User: How can a small helical binder suit a site where greasy side chains, tyrosine rings, polar loops and charges lie side by side? The target is a bacterial Post-SET domain-containing protein, and the design is an 87-residue minibinder.

Target sequence: MIYPYELETGKGYPGEKDFTVNHCEIQGDGIYTKRPFKKGEMVARMTGIAVPYILQHTLQITPNLHLYDPHFSGLLLHSCDPLVCLDMNKLEIWALQDIAEGEALTMDYASTEDILFKQFPCACGSVNCRKWITGRKEPINEMGRKYLADLERKCG

Starting binder: GRKEKYEKLKKEGIEIFRSSKDFKEYKKKLKKLAKKYKKFLREEQKKGKFDELFKVGEELKEIFLEESGDEDIAKEYSSEFVDIMLR

Structure prediction before any mutation:
Amino acid sequence: MIYPYELETGKGYPGEKDFTVNHCEIQGDGIYTKRPFKKGEMVARMTGIAVPYILQHTLQITPNLHLYDPHFSGLLLHSCDPLVCLDMNKLEIWALQDIAEGEALTMDYASTEDILFKQFPCACGSVNCRKWITGRKEPINEMGRKYLADLERKCG
Amino acid sequence: GRKEKYEKLKKEGIEIFRSSKDFKEYKKKLKKLAKKYKKFLREEQKKGKFDELFKVGEELKEIFLEESGDEDIAKEYSSEFVDIMLR
């Protein structure tokens, strides 16, 4: 069971037949598919608790309204070349490309978040990997500046 | 009642924060605390009553900031508390 409580059936909310929560060594717990999805398919409808502030596992709806979901949507992993995008007006998750069974669902955190709960290093492996991940409206913090400086020294 | 249980939960969370040497130990002790309150918290979730736990989380953030002097510690430890109680 993805959620520890019942959700309305037939509305597109995620269930254990299509998804499972598994551990990712790099980013922690993630959502993994149990069936394939085609590009353009709605992957799941989102639910959670609306809160006025940023917490671990929130997703921004507006700058002052965030969806808290520690069971599914807030566990989506980051990729700079993501498999899904989120429509935070309709609370829907859509496939950006074909997704195989057994894949981790990934989104680009900067596509929804102005400011992240915590900035972090990225090793998603994409060609255009940003290496350090921030929200779309915040500067790289001190940890990020140090991380990127250390990375340049090692490569340079 | 409900408020008394949330006050006790908050006090136990503060004691765990004070007695833990690092975040790993804090999480381990919090998981044991969550098991103690599991039935109560599940009933609250099923009734859609999340406001008191989020209020505890905000109060813990203020206390952890005051005691540690570190905003990152305060937000990470308080947010993890709420996560663990809701899982």

Advisor: It has to cover nonpolar surface while finding partners for the polar groups it shields from water. In the starting design, helix 3 lies against the target's Ile49, Val51, Tyr53, Leu55 and Tyr68, while helix 4 hydrogen-bonds to the target's Gln56, His57 and Tyr68 and reaches its Phe117 and Lys118. All structures and binding changes here are a model's predictions for each variant, not measurements.

User: What does p.Phe54Trp do as a first step?

Advisor: Computed binding goes down sharply, so the starting design remains the current lead. Phe54, on binder helix 3, nestles among the target's Ile49, Val51, Leu55 and Tyr68. Tryptophan keeps only Val51 of these and shifts toward Pro52 and Tyr53, suggesting that its larger ring does not fit the same patch.

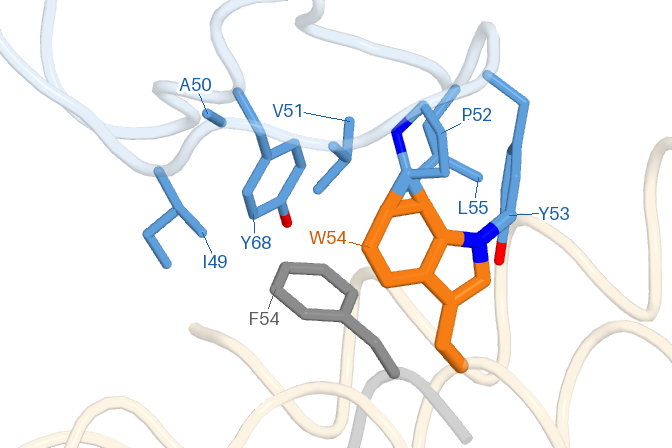
The p.Phe54Trp substitution, with the old side chain gray, the new one orange and target residues including Ile49, Val51, Tyr53 and Tyr68 blue. Dashes in these pictures mark polar contacts in a single prediction; the discussion ignores those that don't recur across predictions.

User: And p.Arg87Glu, at the binder's C-terminus?

Advisor: It scores about level with the current lead and is not kept. Arginine forms a salt bridge with the target's Asp29, whereas glutamate finds no lasting partner. That ion pair seems to contribute little, perhaps because water competes for it at the end of the chain.

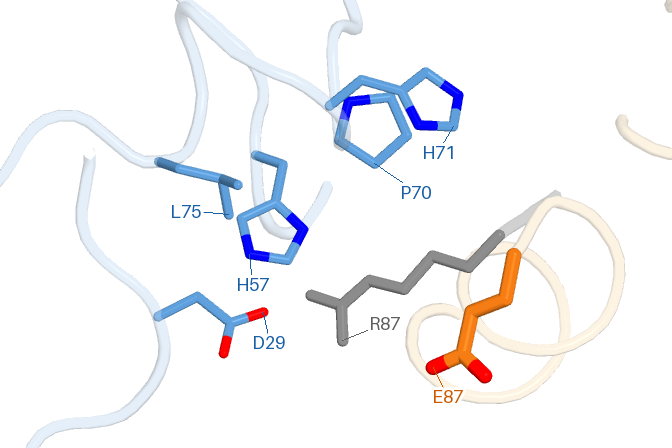
The p.Arg87Glu substitution, shown with target Asp29, Pro70 and His71.

User: How does p.Phe50His fare?

Advisor: It scores above the starting design and becomes the current lead. Both rings rest against the target's Ile49 from helix 3, and elsewhere the binder's Arg87 gains a hydrogen bond to the backbone of target Pro70. A smaller, more polar ring may suit this spot, though the local contacts do not explain the gain.

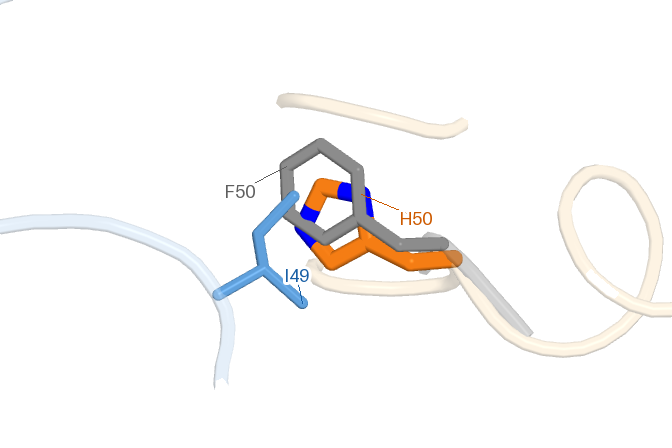
The p.Phe50His substitution beside target Ile49.

User: What about p.Glu58Met/p.Asp83Asn?

Advisor: The pair scores far below the current lead and is dropped. On helix 3, methionine touches the target's Tyr53 as glutamate does. On helix 4, Asp83 hydrogen-bonds to target Gln56, His57 and Tyr68, but asparagine holds only Tyr68, and the binder's Glu80 also loses its bond to Gln56. Trading a charged acceptor for a neutral amide plausibly unravels this network, although either substitution could contribute.

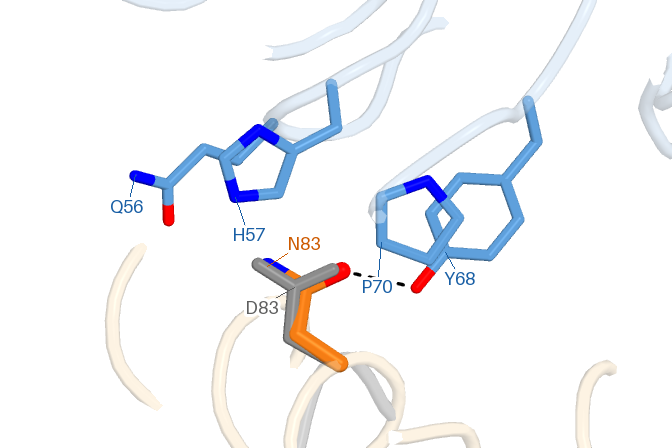
The p.Asp83Asn substitution with target Gln56, His57 and Tyr68.

User: What happens with p.Ser79Asn/p.Asp83Asn, both on helix 4?

Advisor: Computed binding falls steeply, and neither is carried forward. In the current lead, Ser79 bonds to the backbone of target Gln56 and touches target Phe117. The variant sits differently on the target: Asn79 meets Val51, Pro52 and Leu65, while Asn83 leaves the aspartate's partners for Ala50. The original polar pair may help set the binder's orientation.

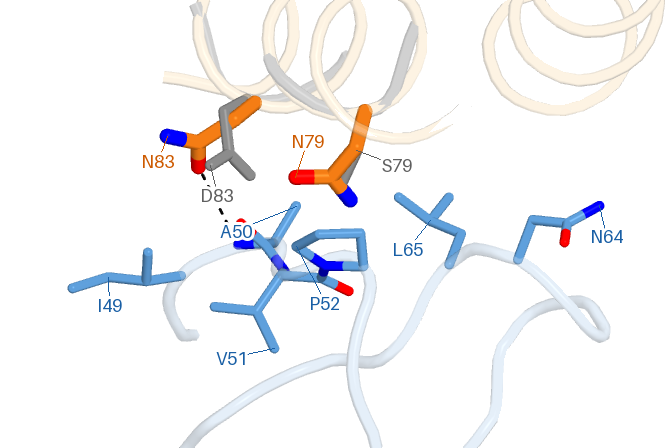
The p.Ser79Asn/p.Asp83Asn substitutions, with the old binder laid onto the new pose near target Ala50, Val51, Pro52 and Leu65.

User: And p.Asp83Glu alone?

Advisor: It scores far below the current lead, so aspartate stays. Glutamate still bonds to the target's His57 and Tyr68 and reaches the backbone of its Gln56 and His57. However, the binder's Phe54 slides off target Ile49, Leu55 and Tyr68 toward Pro52 and Tyr53, much as tryptophan does there. The extra methylene apparently makes its polar contacts at the expense of nearby hydrophobic packing, so length matters even when charge is preserved.

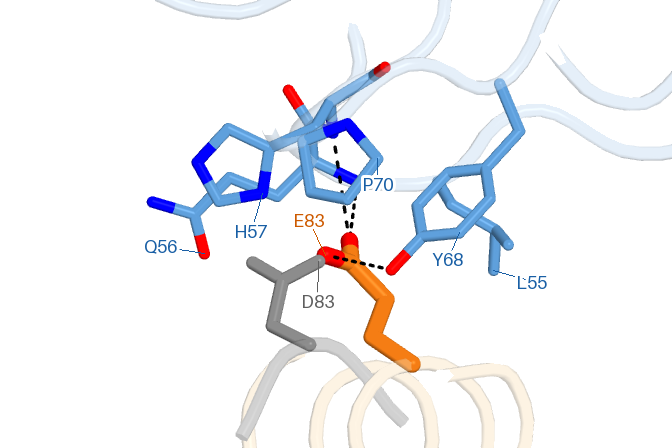
The p.Asp83Glu substitution among target Leu55, Gln56, His57 and Tyr68.

User: What does p.Val82Gln do?

Advisor: Computed binding goes down, and valine is retained. This helix 4 residue only grazes the target's Tyr68, and glutamine brushes both that ring and target Leu55. Such faint contacts explain little, though a polar amide may be poorly suited beside these largely nonpolar groups.

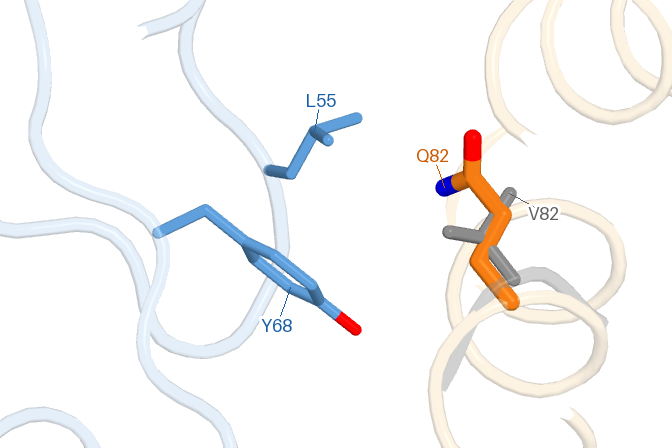
The p.Val82Gln substitution near target Leu55 and Tyr68.

User: How about p.Gly57Phe, on helix 3?

Advisor: Computed binding goes up, making this the current lead, with His50 retained. Glycine has no stable contact, while phenylalanine lies against the target's Tyr53 and Leu55. Tyr53 also gains packing from the binder's Phe54 and a hydrogen bond from its Glu58. The ring probably covers unused nonpolar surface, and replacing glycine may also steady the helix.

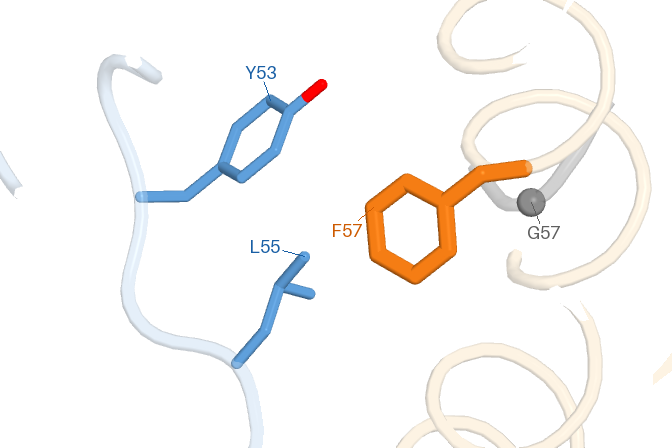
The p.Gly57Phe substitution with target Tyr53 and Leu55.

User: What comes of p.Arg42Tyr/p.Glu58Lys?

Advisor: This step scores well below the current lead, a large loss, and is discarded. Arg42 on helix 2 leans on the target's Pro4, which tyrosine hardly reaches. Lys58 stays against target Tyr53 but lacks glutamate's hydrogen bond, and the binder's Ser79 loses its bond to the target's Gln56 backbone. Lysine cannot accept a hydrogen bond from a tyrosine hydroxyl, which may matter, but the substitutions' effects cannot be separated.

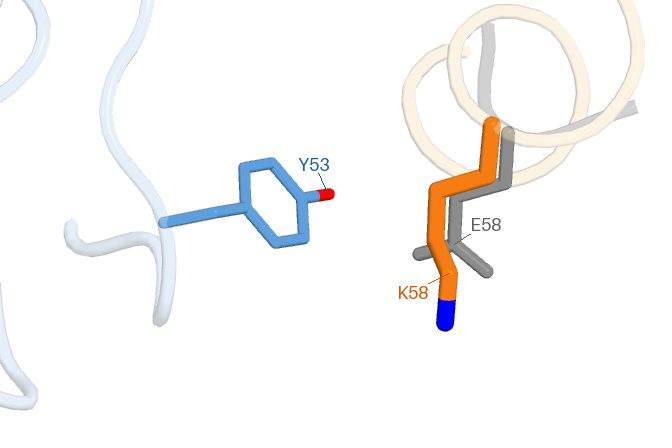
The p.Glu58Lys substitution beside target Tyr53.

User: And p.Phe57Arg/p.Lys75Arg?

Advisor: Computed binding is essentially unchanged, and the current lead stands. Arg57 touches the target's Leu55, presumably through its aliphatic stem, although neither it nor binder Phe54 now covers target Tyr53. On helix 4, Arg75 reproduces lysine's packing and backbone hydrogen bond with target Phe117. Position 57 may not need a ring, unless one substitution offsets the other.

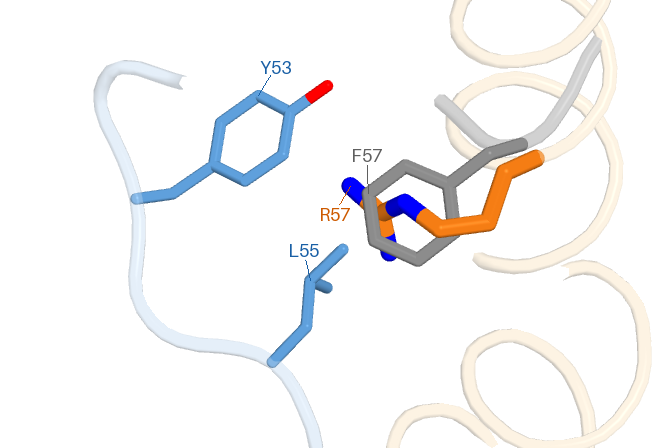
The p.Phe57Arg substitution near target Tyr53 and Leu55.

User: What does p.Leu86Gln change?

Advisor: It scores about the same as the current lead and is not adopted. Like leucine, glutamine at this helix 4 position rests on the target's Tyr68 and bonds through its own backbone to target His71. The contact from binder Phe54 to target Tyr53 disappears, as does the bond from binder Ser79 to target Gln56, so neither looks essential.

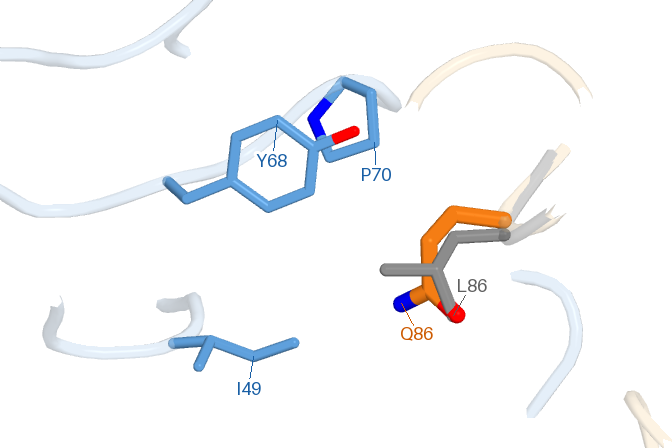
The p.Leu86Gln substitution with target Ile49, Tyr68 and Pro70.

User: How does p.Glu80Ser compare?

Advisor: The two designs score about level, so glutamate stays. Serine, shorter, loses the hydrogen bond from helix 4 to the target's Gln56, and the binder's Asp83 stops bonding to Gln56 too. Those bonds appear dispensable, which hints that Asp83 matters more for its fit against target His57 and Tyr68.

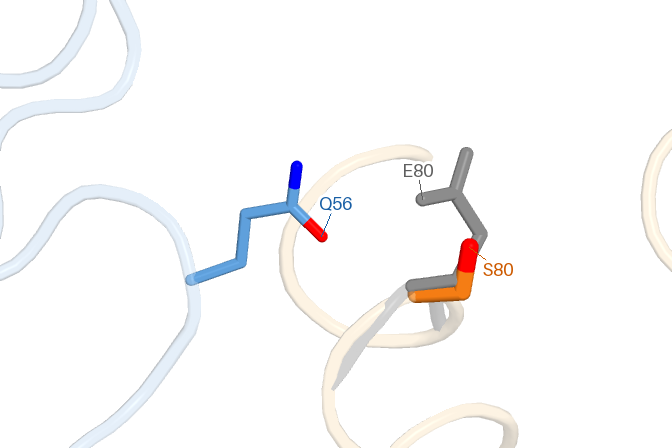
The p.Glu80Ser substitution beside target Gln56.

User: And p.Glu76Met, on the same helix?

Advisor: Computed binding holds steady, and the current lead is unchanged. Glutamate pairs with the target's Lys118 and lies against its Phe117, while methionine merely skims Phe117. As with binder Arg87, a salt bridge goes at little predicted cost, possibly because its attraction barely repays the loss of water around the charges.

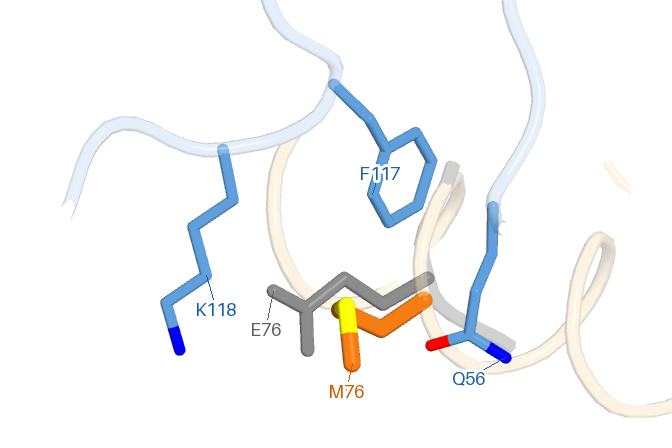
The p.Glu76Met substitution with target Gln56, Phe117 and Lys118.

User: What about p.Leu53Phe/p.Leu86Ile?

Advisor: Together they score above the current lead, and both are carried forward. Binder position 53, on helix 3, makes no persistent target contact with either side chain, so any effect may come through the binder's own packing. Ile86 keeps target Tyr68 and adds Pro70, while losing the backbone bond to target His71; binder Phe54 also leaves target Leu55. The branched isoleucine may fit the tyrosine and proline rings well, but neither substitution can be credited alone.

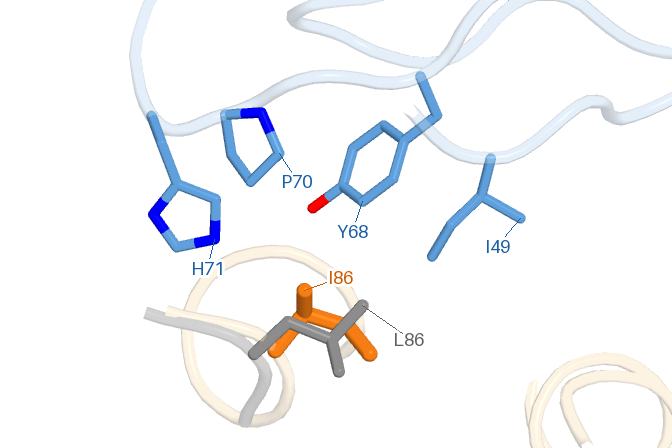
The p.Leu86Ile substitution among target Tyr68, Pro70 and His71.

User: What is the effect of p.Gln45Pro?

Advisor: Computed binding drops a long way, and the variant is set aside. Gln45, on helix 2, only brushes the target's Tyr5. With proline, the binder cannot be placed reliably on the target, so there are no new contacts to interpret. Proline lacks the backbone hydrogen that a helix uses for bonding and may distort the fold.

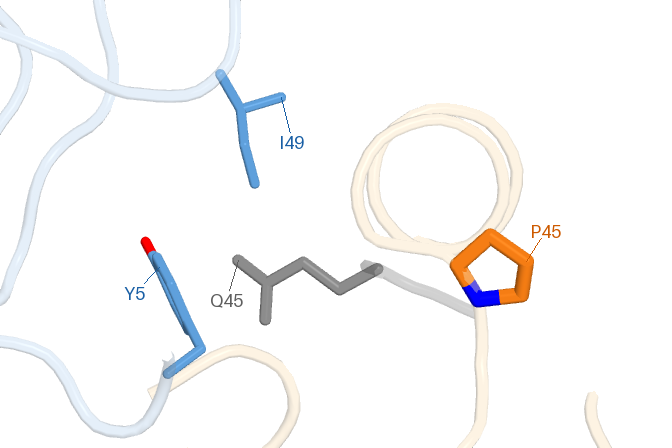
The p.Gln45Pro variant laid onto the earlier design's pose, near target Tyr5 and Ile49.

User: And p.His50Met/p.Ile86Pro?

Advisor: That combination scores far below the current lead and is not kept. Methionine preserves histidine's contact with target Ile49, but proline gives up target Tyr68 and Pro70 and scarcely meets His71. Elsewhere, binder Phe54 leaves target Tyr53, binder Glu76 loses its salt bridge to target Lys118, and binder Asp83 loses its bond to target His57. Proline disturbing helix 4 is a likely cause, though methionine may share responsibility.

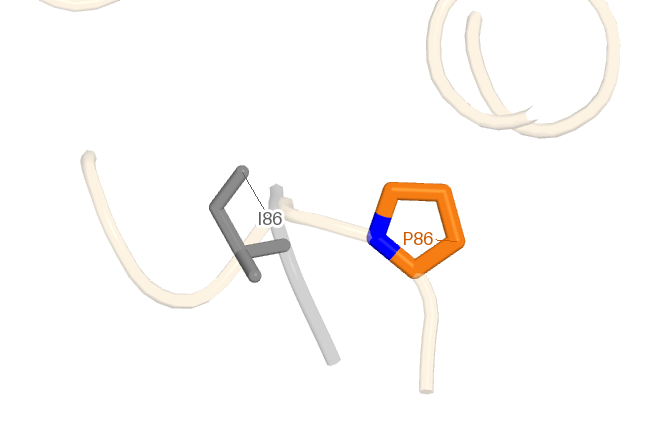
The p.Ile86Pro substitution, with the old binder laid onto the new pose and no target residue close enough to draw.

User: Which design comes out best overall?

Advisor: The one carrying p.Phe50His/p.Leu53Phe/p.Gly57Phe/p.Leu86Ile. It scores far above the starting design, and its interface is predicted with confidence.

Final binder: GRKEKYEKLKKEGIEIFRSSKDFKEYKKKLKKLAKKYKKFLREEQKKGKHDEFFKVFEELKEIFLEESGDEDIAKEYSSEFVDIMIR

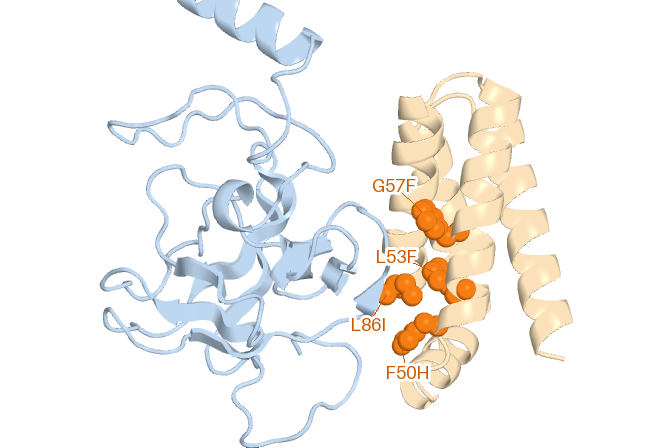
The whole final complex, with the target pale blue, the binder pale orange and the side chains that differ from the start as orange spheres.

User: So what does this target want from a binder?

Advisor: The predictions favor closely fitted hydrophobic packing beside a short acidic anchor. On binder helix 3, that means phenylalanine at 54 against target Ile49, Val51 and Tyr68, histidine at 50 beside Ile49, and a substantial side chain such as phenylalanine at 57 over target Leu55. Glutamate at 58, bonding to target Tyr53, is worth retaining, though its replacements appear only in paired substitutions.

On helix 4, they favor aspartate at 83 facing target His57 and Tyr68, valine over glutamine at 82, and probably a small serine at 79. Position 86 suits a side chain that covers target Tyr68, with isoleucine scoring best when accompanied by binder Phe53. The charged side chains at 76, 80 and 87 each look replaceable.

The predictions argue against enlarging binder position 54 to tryptophan, lengthening or probably neutralizing 83, and putting proline into the helices, even where the original residue hardly meets the target.